# Minibinder variants against a Synechococcales nucleotidyl transferase domain protein

The target is a polymerase nucleotidyl transferase domain-containing protein from Synechococcales.

Target sequence: MPVRSLTQSVLRWPQPEPVLQEVRAWADEQRRLRPSLRRVGLFGSYGRGTASVGSDLDLLLIDEAADGPQHQRLCSWPLERLPLSCDALVLTPAELEQLFGGSSRMAQELKTDLLWLN

Starting binder sequence: SVEEIAQALLEAFEELFEIVKSLVEDPGADKADIKYYFYEALKVYKAAIKFYREYRDYEREEKIKKLLREIKEILQ

A model of the two together, with the target as the first chain:
């Protein structure tokens, strides 16, 4: 049985506003527990305000202590406690500055879509 | 049935765990694949936790929580 079909039969997709509230609470708690976390933002459909049923979360974490490849950065954050499936990007402040100083497609997407939660 | 779904969710998570583990152990693996399959595992985890709590399947709930800790240890 395909994994996506099984999970869809179990999950109910919540409305975006309660989801956004839960994500803000998660972010506030993470910043309190781990002071190196400077900012948390949403991009993609939640950042643009166009989220609908089936939309995943796209998180940006700005963490001064981040190091190594993304999969190592990601595993230290309790992403499983978020209300929806999440795709996250963890950057240092310097890496964010370098990204925004360039002209990559990712930089343009974030400049368009990013909603800072703090 | 409830039992069939409960077991299928656990088996799906275990399968994704083994994929992540094999990718981490493979020097030639594309690191983006590790991230992709870790997120697929988190999706199954979320569905499984909700299901096990709703049907009070405490044994499978504790087992999948332990497996999540193991996958995170592998990824660190």
């Amino acid at each position: 049985m395909p994994v996506r079909s099984l999970t869809q039969s179990v999950l109910r997709w919540p409305q975006p506003e309660p989801v956004l509230q839960e994500v803000r609470a998660w972010a506030d708690e993470q910043r309190r527990l781990r002071p190196s976390l400077r900012r948390v933002g949403l991009f993609g459909s939640y950042g643009r305000g166009t989220a609908s049923v089936g939309s995943d979360l796209d998180l940006l974490l700005i963490d001064e202590a981040a190091d190594g490849p993304q999969h190592q950065r990601l595993c230290s954050w309790p992403l499983e406690r978020l209300p929806l499936s999440c795709d996250a990007l963890v950057l240092t402040p310097a890496e964010l500055e370098q990204l925004f100083g360039g002209s990559s497609r990712m930089a343009q997407e974030l400049k368009t879509d990013l909603l800072w939660l703090n | 049935s409830v039992e069939e779904i409960a077991q299928a969710l656990l088996e799906a998570f275990e399968e994704l765990f083994e994929i992540v583990k094999s990718l981490v152990e493979d020097p030639g693996a594309d690191k983006a694949d590790i991230k992709y399959y870790f997120y697929e595992a988190l999706k199954v985890y979320k569905a499984a936790i909700k299901f096990y709590r709703e049907y009070r399947d405490y044994e499978r709930e504790e087992k999948i929580k332990k497996l999540l800790r193991e996958i995170k240890e592998i990824l660190q």

All structures and changes in binding described here are computed predictions, not measurements.

1. After L75F, in helix 3 of the binder, the predicted affinity for the target is lower than that of the starting design, which serves as the reference. L75 rests against C75 in a target helix. The model cannot place the phenylalanine variant reliably, so its contacts are unknown, but a rigid aromatic ring may fit this spot less well than leucine. L75 stays.

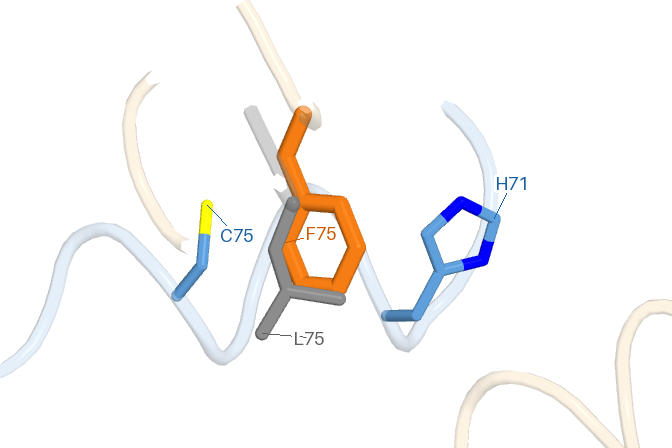
Binder mutation L75F, with the old side chain in gray, the new one in orange and target residues H71 and C75 in blue. Dashes in these pictures mark polar contacts in a single prediction; some don't hold up in repeat predictions, and the text doesn't count them.

2. The effect of L16Q on predicted binding is neutral. In the reference, L16 in binder helix 1 lies against target V3, whereas glutamine only grazes it. Binder V44 also loses contact with V3, and binder K50 comes near the like charge of target R12. The hydrophobic contact with V3 therefore seems to contribute little. The reference is unchanged.

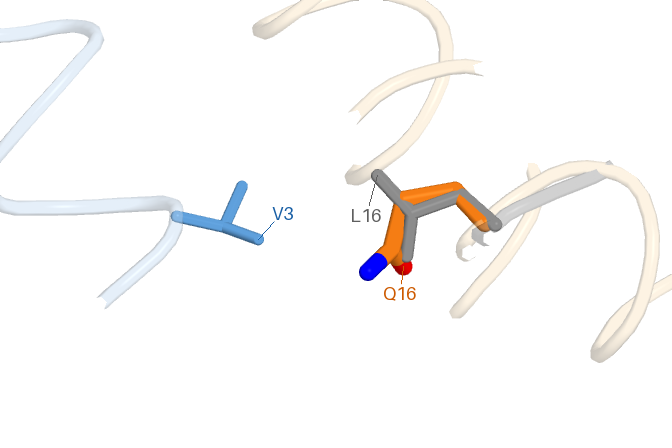
Binder mutation L16Q beside target V3.

3. Per the model, K46M probably enhances recognition of the target. K46, in binder helix 2, touches L84 in a target loop. Methionine keeps that contact and extends it to target E80 and S85, while binder V44 loses its contact with target V3. A flexible, uncharged side chain plausibly settles against this loop without the cost of partly burying a charge. This variant becomes the reference.

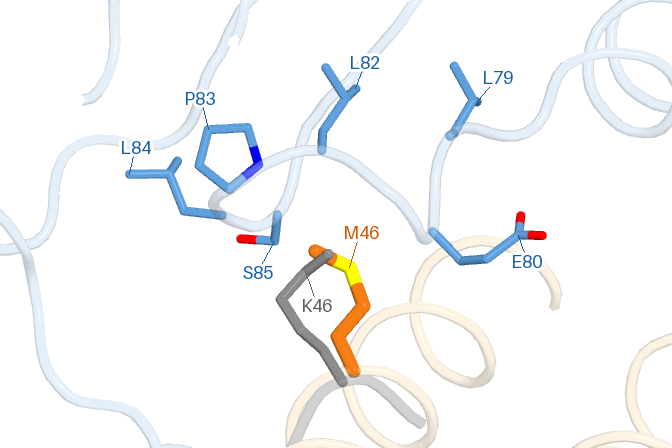
Binder mutation K46M with target L79, E80, L82, P83, L84 and S85.

4. After L42K, the predicted affinity is much lower. L42, in binder helix 2, makes a hydrophobic contact with target L79, and with lysine there the model finds no dependable arrangement of the complex. The likely reason is that a charged group is costly to remove from water and gets nothing in return from a leucine partner. The reference keeps L42.

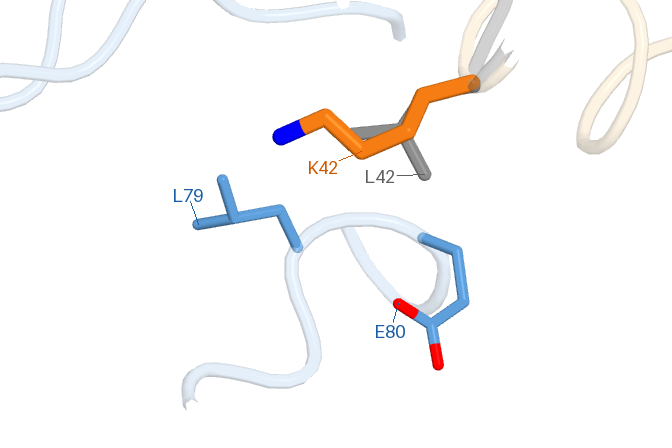
Binder mutation L42K, overlaid on the reference pose, with target L79 and E80.

5. The effect of L68K on modelled binding is strongly detrimental. L68, in binder helix 3, lies against target E80. A lysine might be expected to pair with that glutamate, yet the variant yields no trustworthy complex. Leucine may suit the nonpolar stem of E80, or help hold the binder's helices together, in a way that lysine cannot. The mutation is dropped.

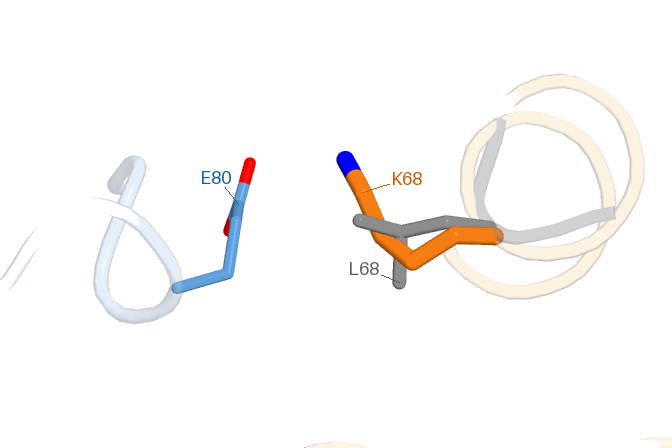
Binder mutation L68K, overlaid on the reference pose, with target E80.

6. According to the model, L75D probably impairs recognition of the target. Aspartate gives up leucine's contact with target C75 and instead touches and hydrogen-bonds to target H71 and Q72. Binder Y39 also gains a contact with target C86. The new hydrogen bonds apparently fail to repay the lost hydrophobic packing and the cost of stripping water from a carboxylate. The reference retains L75.

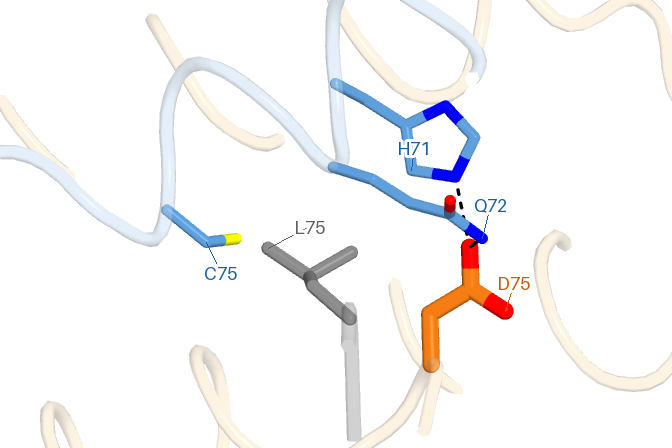
Binder mutation L75D with target H71, Q72 and C75.

7. After F38Y, the computed affinity is higher. F38, in binder helix 2, sits against target L74 and C75. Tyrosine keeps only the contact with C75, and elsewhere binder L16 regains its contact with target V3. These changes do not readily explain the gain, and the added hydroxyl has no evident hydrogen-bond partner on the target. The variant becomes the reference, carrying K46M and F38Y.

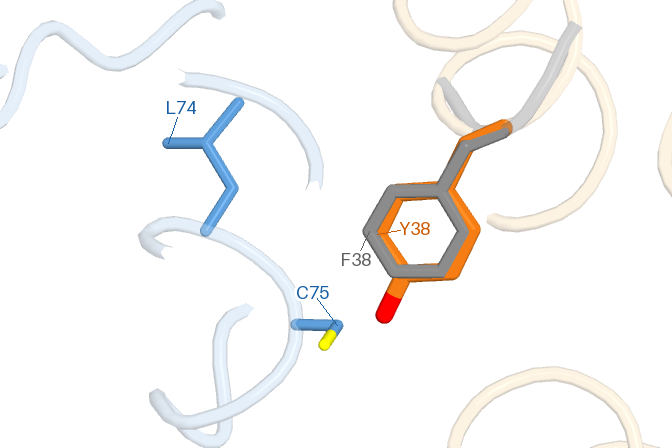
Binder mutation F38Y with target L74 and C75.

8. The effect of L75P on predicted binding is severely detrimental. Where leucine meets target C75 in the reference, the proline variant has no reliably modelled binding mode. Proline lacks the backbone amide hydrogen used in helical hydrogen bonds and has less reach than leucine, so it may both distort the end of binder helix 3 and leave C75 uncovered. It is not carried forward.

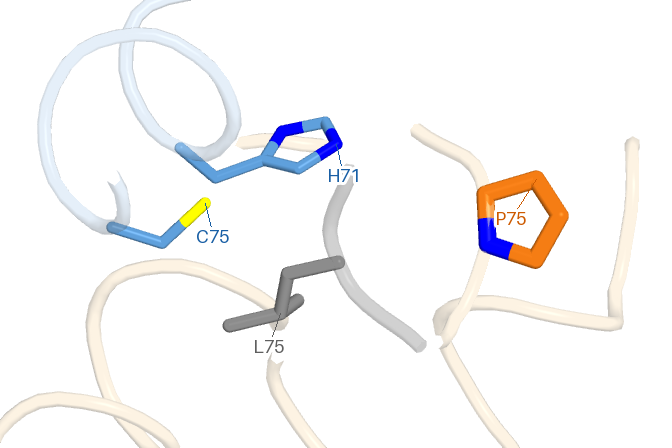
Binder mutation L75P, overlaid on the reference pose, with target H71 and C75.

9. Per the model, A8M probably leaves recognition of the target intact. A8, in binder helix 1, touches target L6, while the longer methionine reaches target M1 instead. Binder F51 also loses its contact with target V10. Trading nonpolar contacts near the start of the target chain seems to bring no net benefit, and the reference keeps A8.

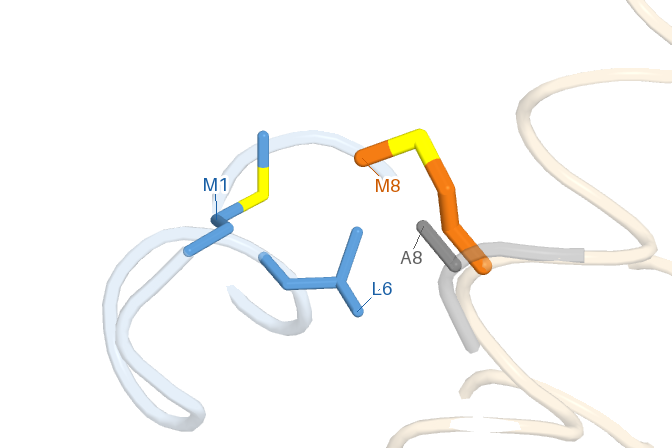
Binder mutation A8M with target M1 and L6.

10. After A8I, the predicted affinity is about the same. Isoleucine rests on target L6 just as alanine does, and binder V44 loses contact with target T7. The position accommodates a larger, branched side chain, but the extra hydrophobic surface appears to add nothing useful. The reference stands.

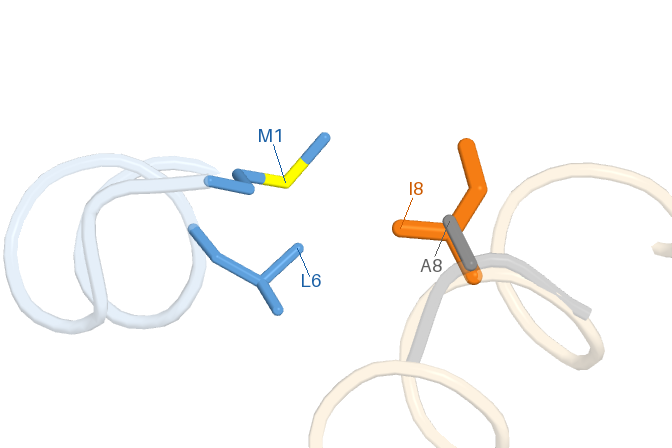
Binder mutation A8I with target M1 and L6.

11. The effect of K72T on computed binding is strongly detrimental. K72, in binder helix 3, forms a salt bridge with target E80, and the threonine variant cannot be positioned on the target with confidence. Threonine is short and uncharged, so it cannot replace that ion pair, and it is also less favorable in a helix. Either could account for the loss. K72 stays.

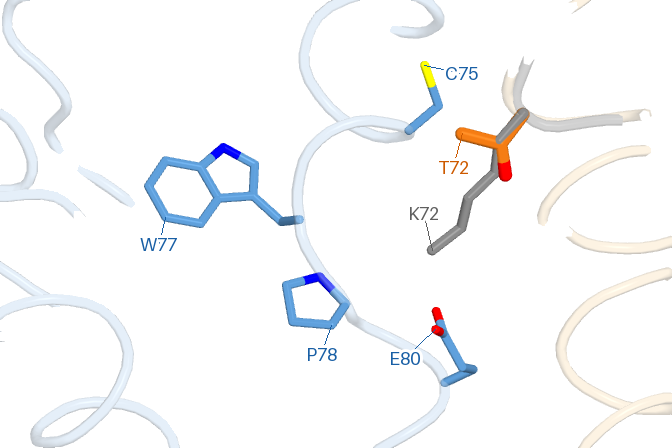
Binder mutation K72T, overlaid on the reference pose, with target C75, W77, P78 and E80.

12. In the model, Y39L probably enhances recognition of the target by a large margin. Y39, in binder helix 2, lies against target L74 and D87 and hydrogen-bonds to the backbone of A88 in a target strand. Leucine keeps the packing but cannot make the hydrogen bond. Binder K35 now bonds to the A88 backbone, as it does in the starting design, while binder Y38 gains contact with target L74 and binder L75 with target H71. One reading is that the smaller side chain lets its neighbors seat more closely. This variant becomes the reference, with K46M, F38Y and Y39L.

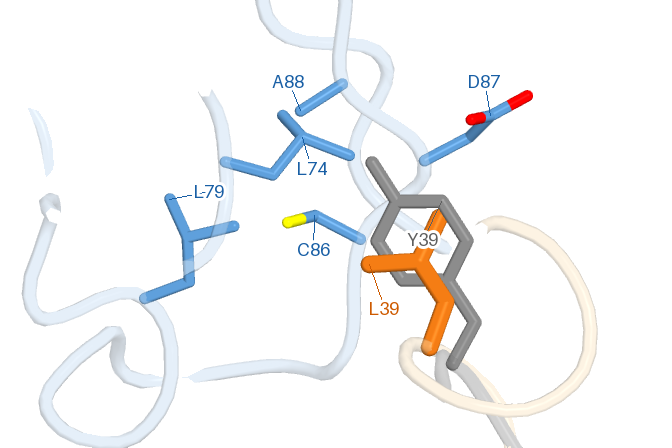
Binder mutation Y39L with target L74, L79, C86, D87 and A88.

13. After K50S, the modelled affinity is essentially unchanged. K50, in binder helix 2, only brushes target L11, and serine makes no consistent contact with the target. Elsewhere, binder V44 regains contact with target T7 and binder E54 forms a salt bridge with target R12. That ion pair may be too exposed to water to count for much. The mutation is not kept.

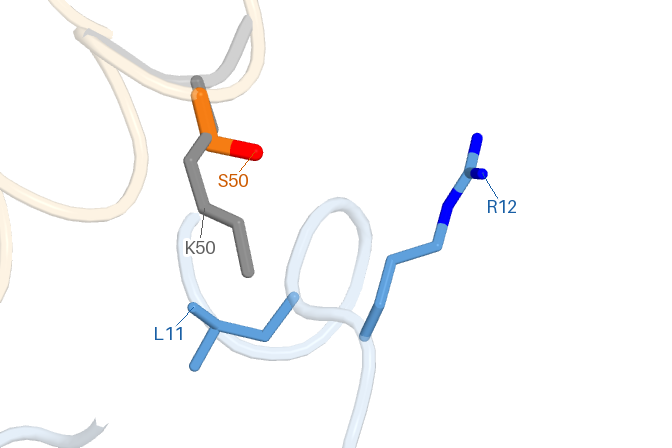
Binder mutation K50S with target L11 and R12.

14. The effect of A8R on predicted binding is neutral. In the current reference, binder A8 makes only glancing contact with target L6, and arginine merely skims target M1 and L6. Tolerance of a long, charged side chain suggests that this position lies at the rim of the interface, where the charge can remain in water. The reference is unchanged.

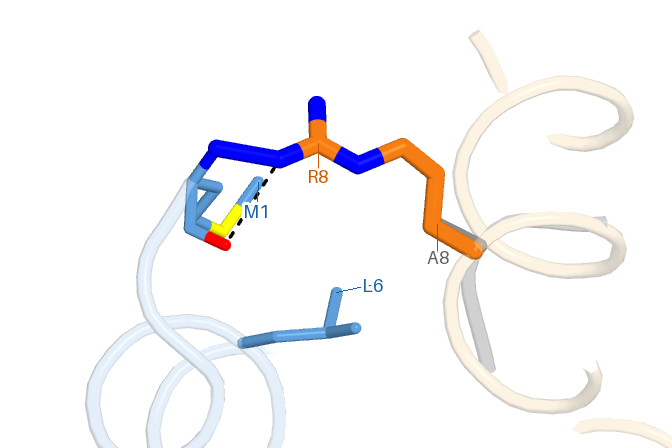
Binder mutation A8R with target M1 and L6.

15. Per the model, A8M, now made in the reference that carries Y39L, probably leaves recognition of the target intact. Methionine again reaches target M1, replacing alanine's faint contact with target L6, and this time no contact is lost elsewhere. Together with variant 9, this suggests that contact with M1 is itself worth little. A8 stays.

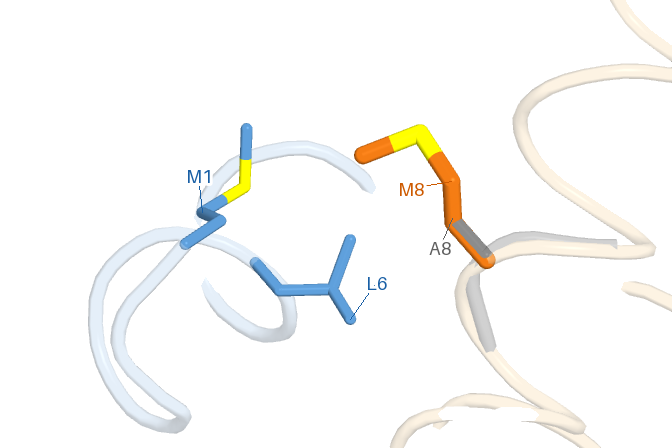
Binder mutation A8M beside target M1 and L6.

16. After A12I, the predicted affinity remains about the same. A12, in binder helix 1, has no persistent contact with the target, whereas isoleucine reaches target L6. As at binder position 8, a turn away, additional nonpolar contact with this end of the target does not appear to pay. The reference keeps A12.

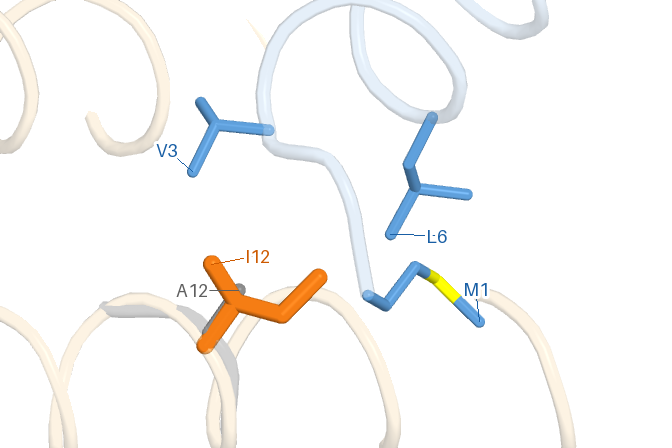
Binder mutation A12I with target M1, V3 and L6.

17. The effect of L42R on modelled binding is strongly detrimental. Binder L42 sits against target L79 in the reference, and the arginine variant gives no reliable complex to inspect. The result matches that for lysine in variant 4, suggesting that a long, positively charged side chain is a poor fit for this hydrophobic spot even with target E80 close by. L42 is retained.

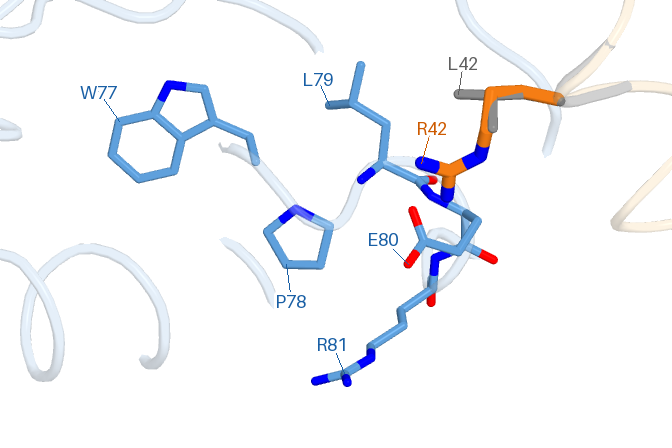
Binder mutation L42R, overlaid on the reference pose, with target W77, P78, L79, E80 and R81.

The best design overall is variant 12, which combines F38Y, Y39L and K46M, all in helix 2. Its predicted binding is far better than that of the starting design, and its interface is modelled with confidence.

Final binder sequence: SVEEIAQALLEAFEELFEIVKSLVEDPGADKADIKYYYLEALKVYMAAIKFYREYRDYEREEKIKKLLREIKEILQ

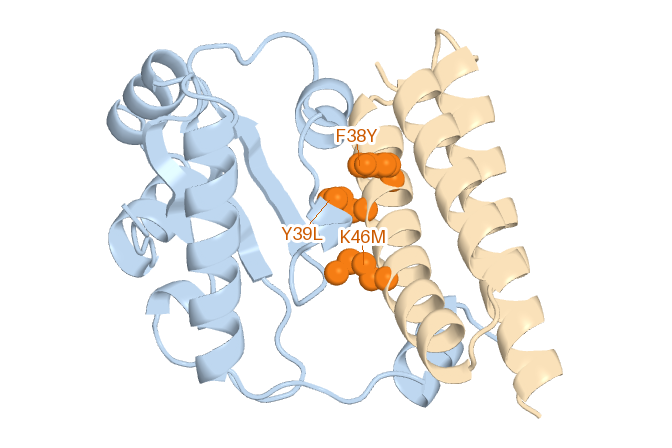
The whole final complex, with the target in pale blue, the binder in pale orange and the side chains that differ from the start as orange spheres.

The predictions favor a binder whose helices 2 and 3 lay mostly nonpolar side chains across the target from H71 to A88. On helix 2, they prefer tyrosine to phenylalanine at position 38, against target L74 and C75, and strongly prefer leucine to tyrosine at 39, against target L74 and D87. They also favor leucine at 42, on target L79, and methionine at 46, along target E80, L84 and S85. On helix 3, they favor leucine at 68 and lysine at 72, the first resting on target E80 and the second pairing with its charge, along with leucine at 75 against target H71 and C75.

Polar contacts border this patch in the final model. Binder K35 pairs with target D87 and bonds to the backbone of target A88, and binder K43 pairs with target D56, although no variant tests either lysine. Binder positions 8, 12, 16 and 50, which face the target's N-terminal segment, accept the substitutions tried with little predicted gain or loss.

The predictions argue against putting a positive charge at binder position 42 or 68, giving up the lysine at 72 for threonine, or replacing the leucine at 75 with phenylalanine, aspartate or, above all, proline. At positions 42, 68 and 75, they favor keeping leucine's nonpolar packing over every charged replacement tried, even where a polar partner on the target lies nearby.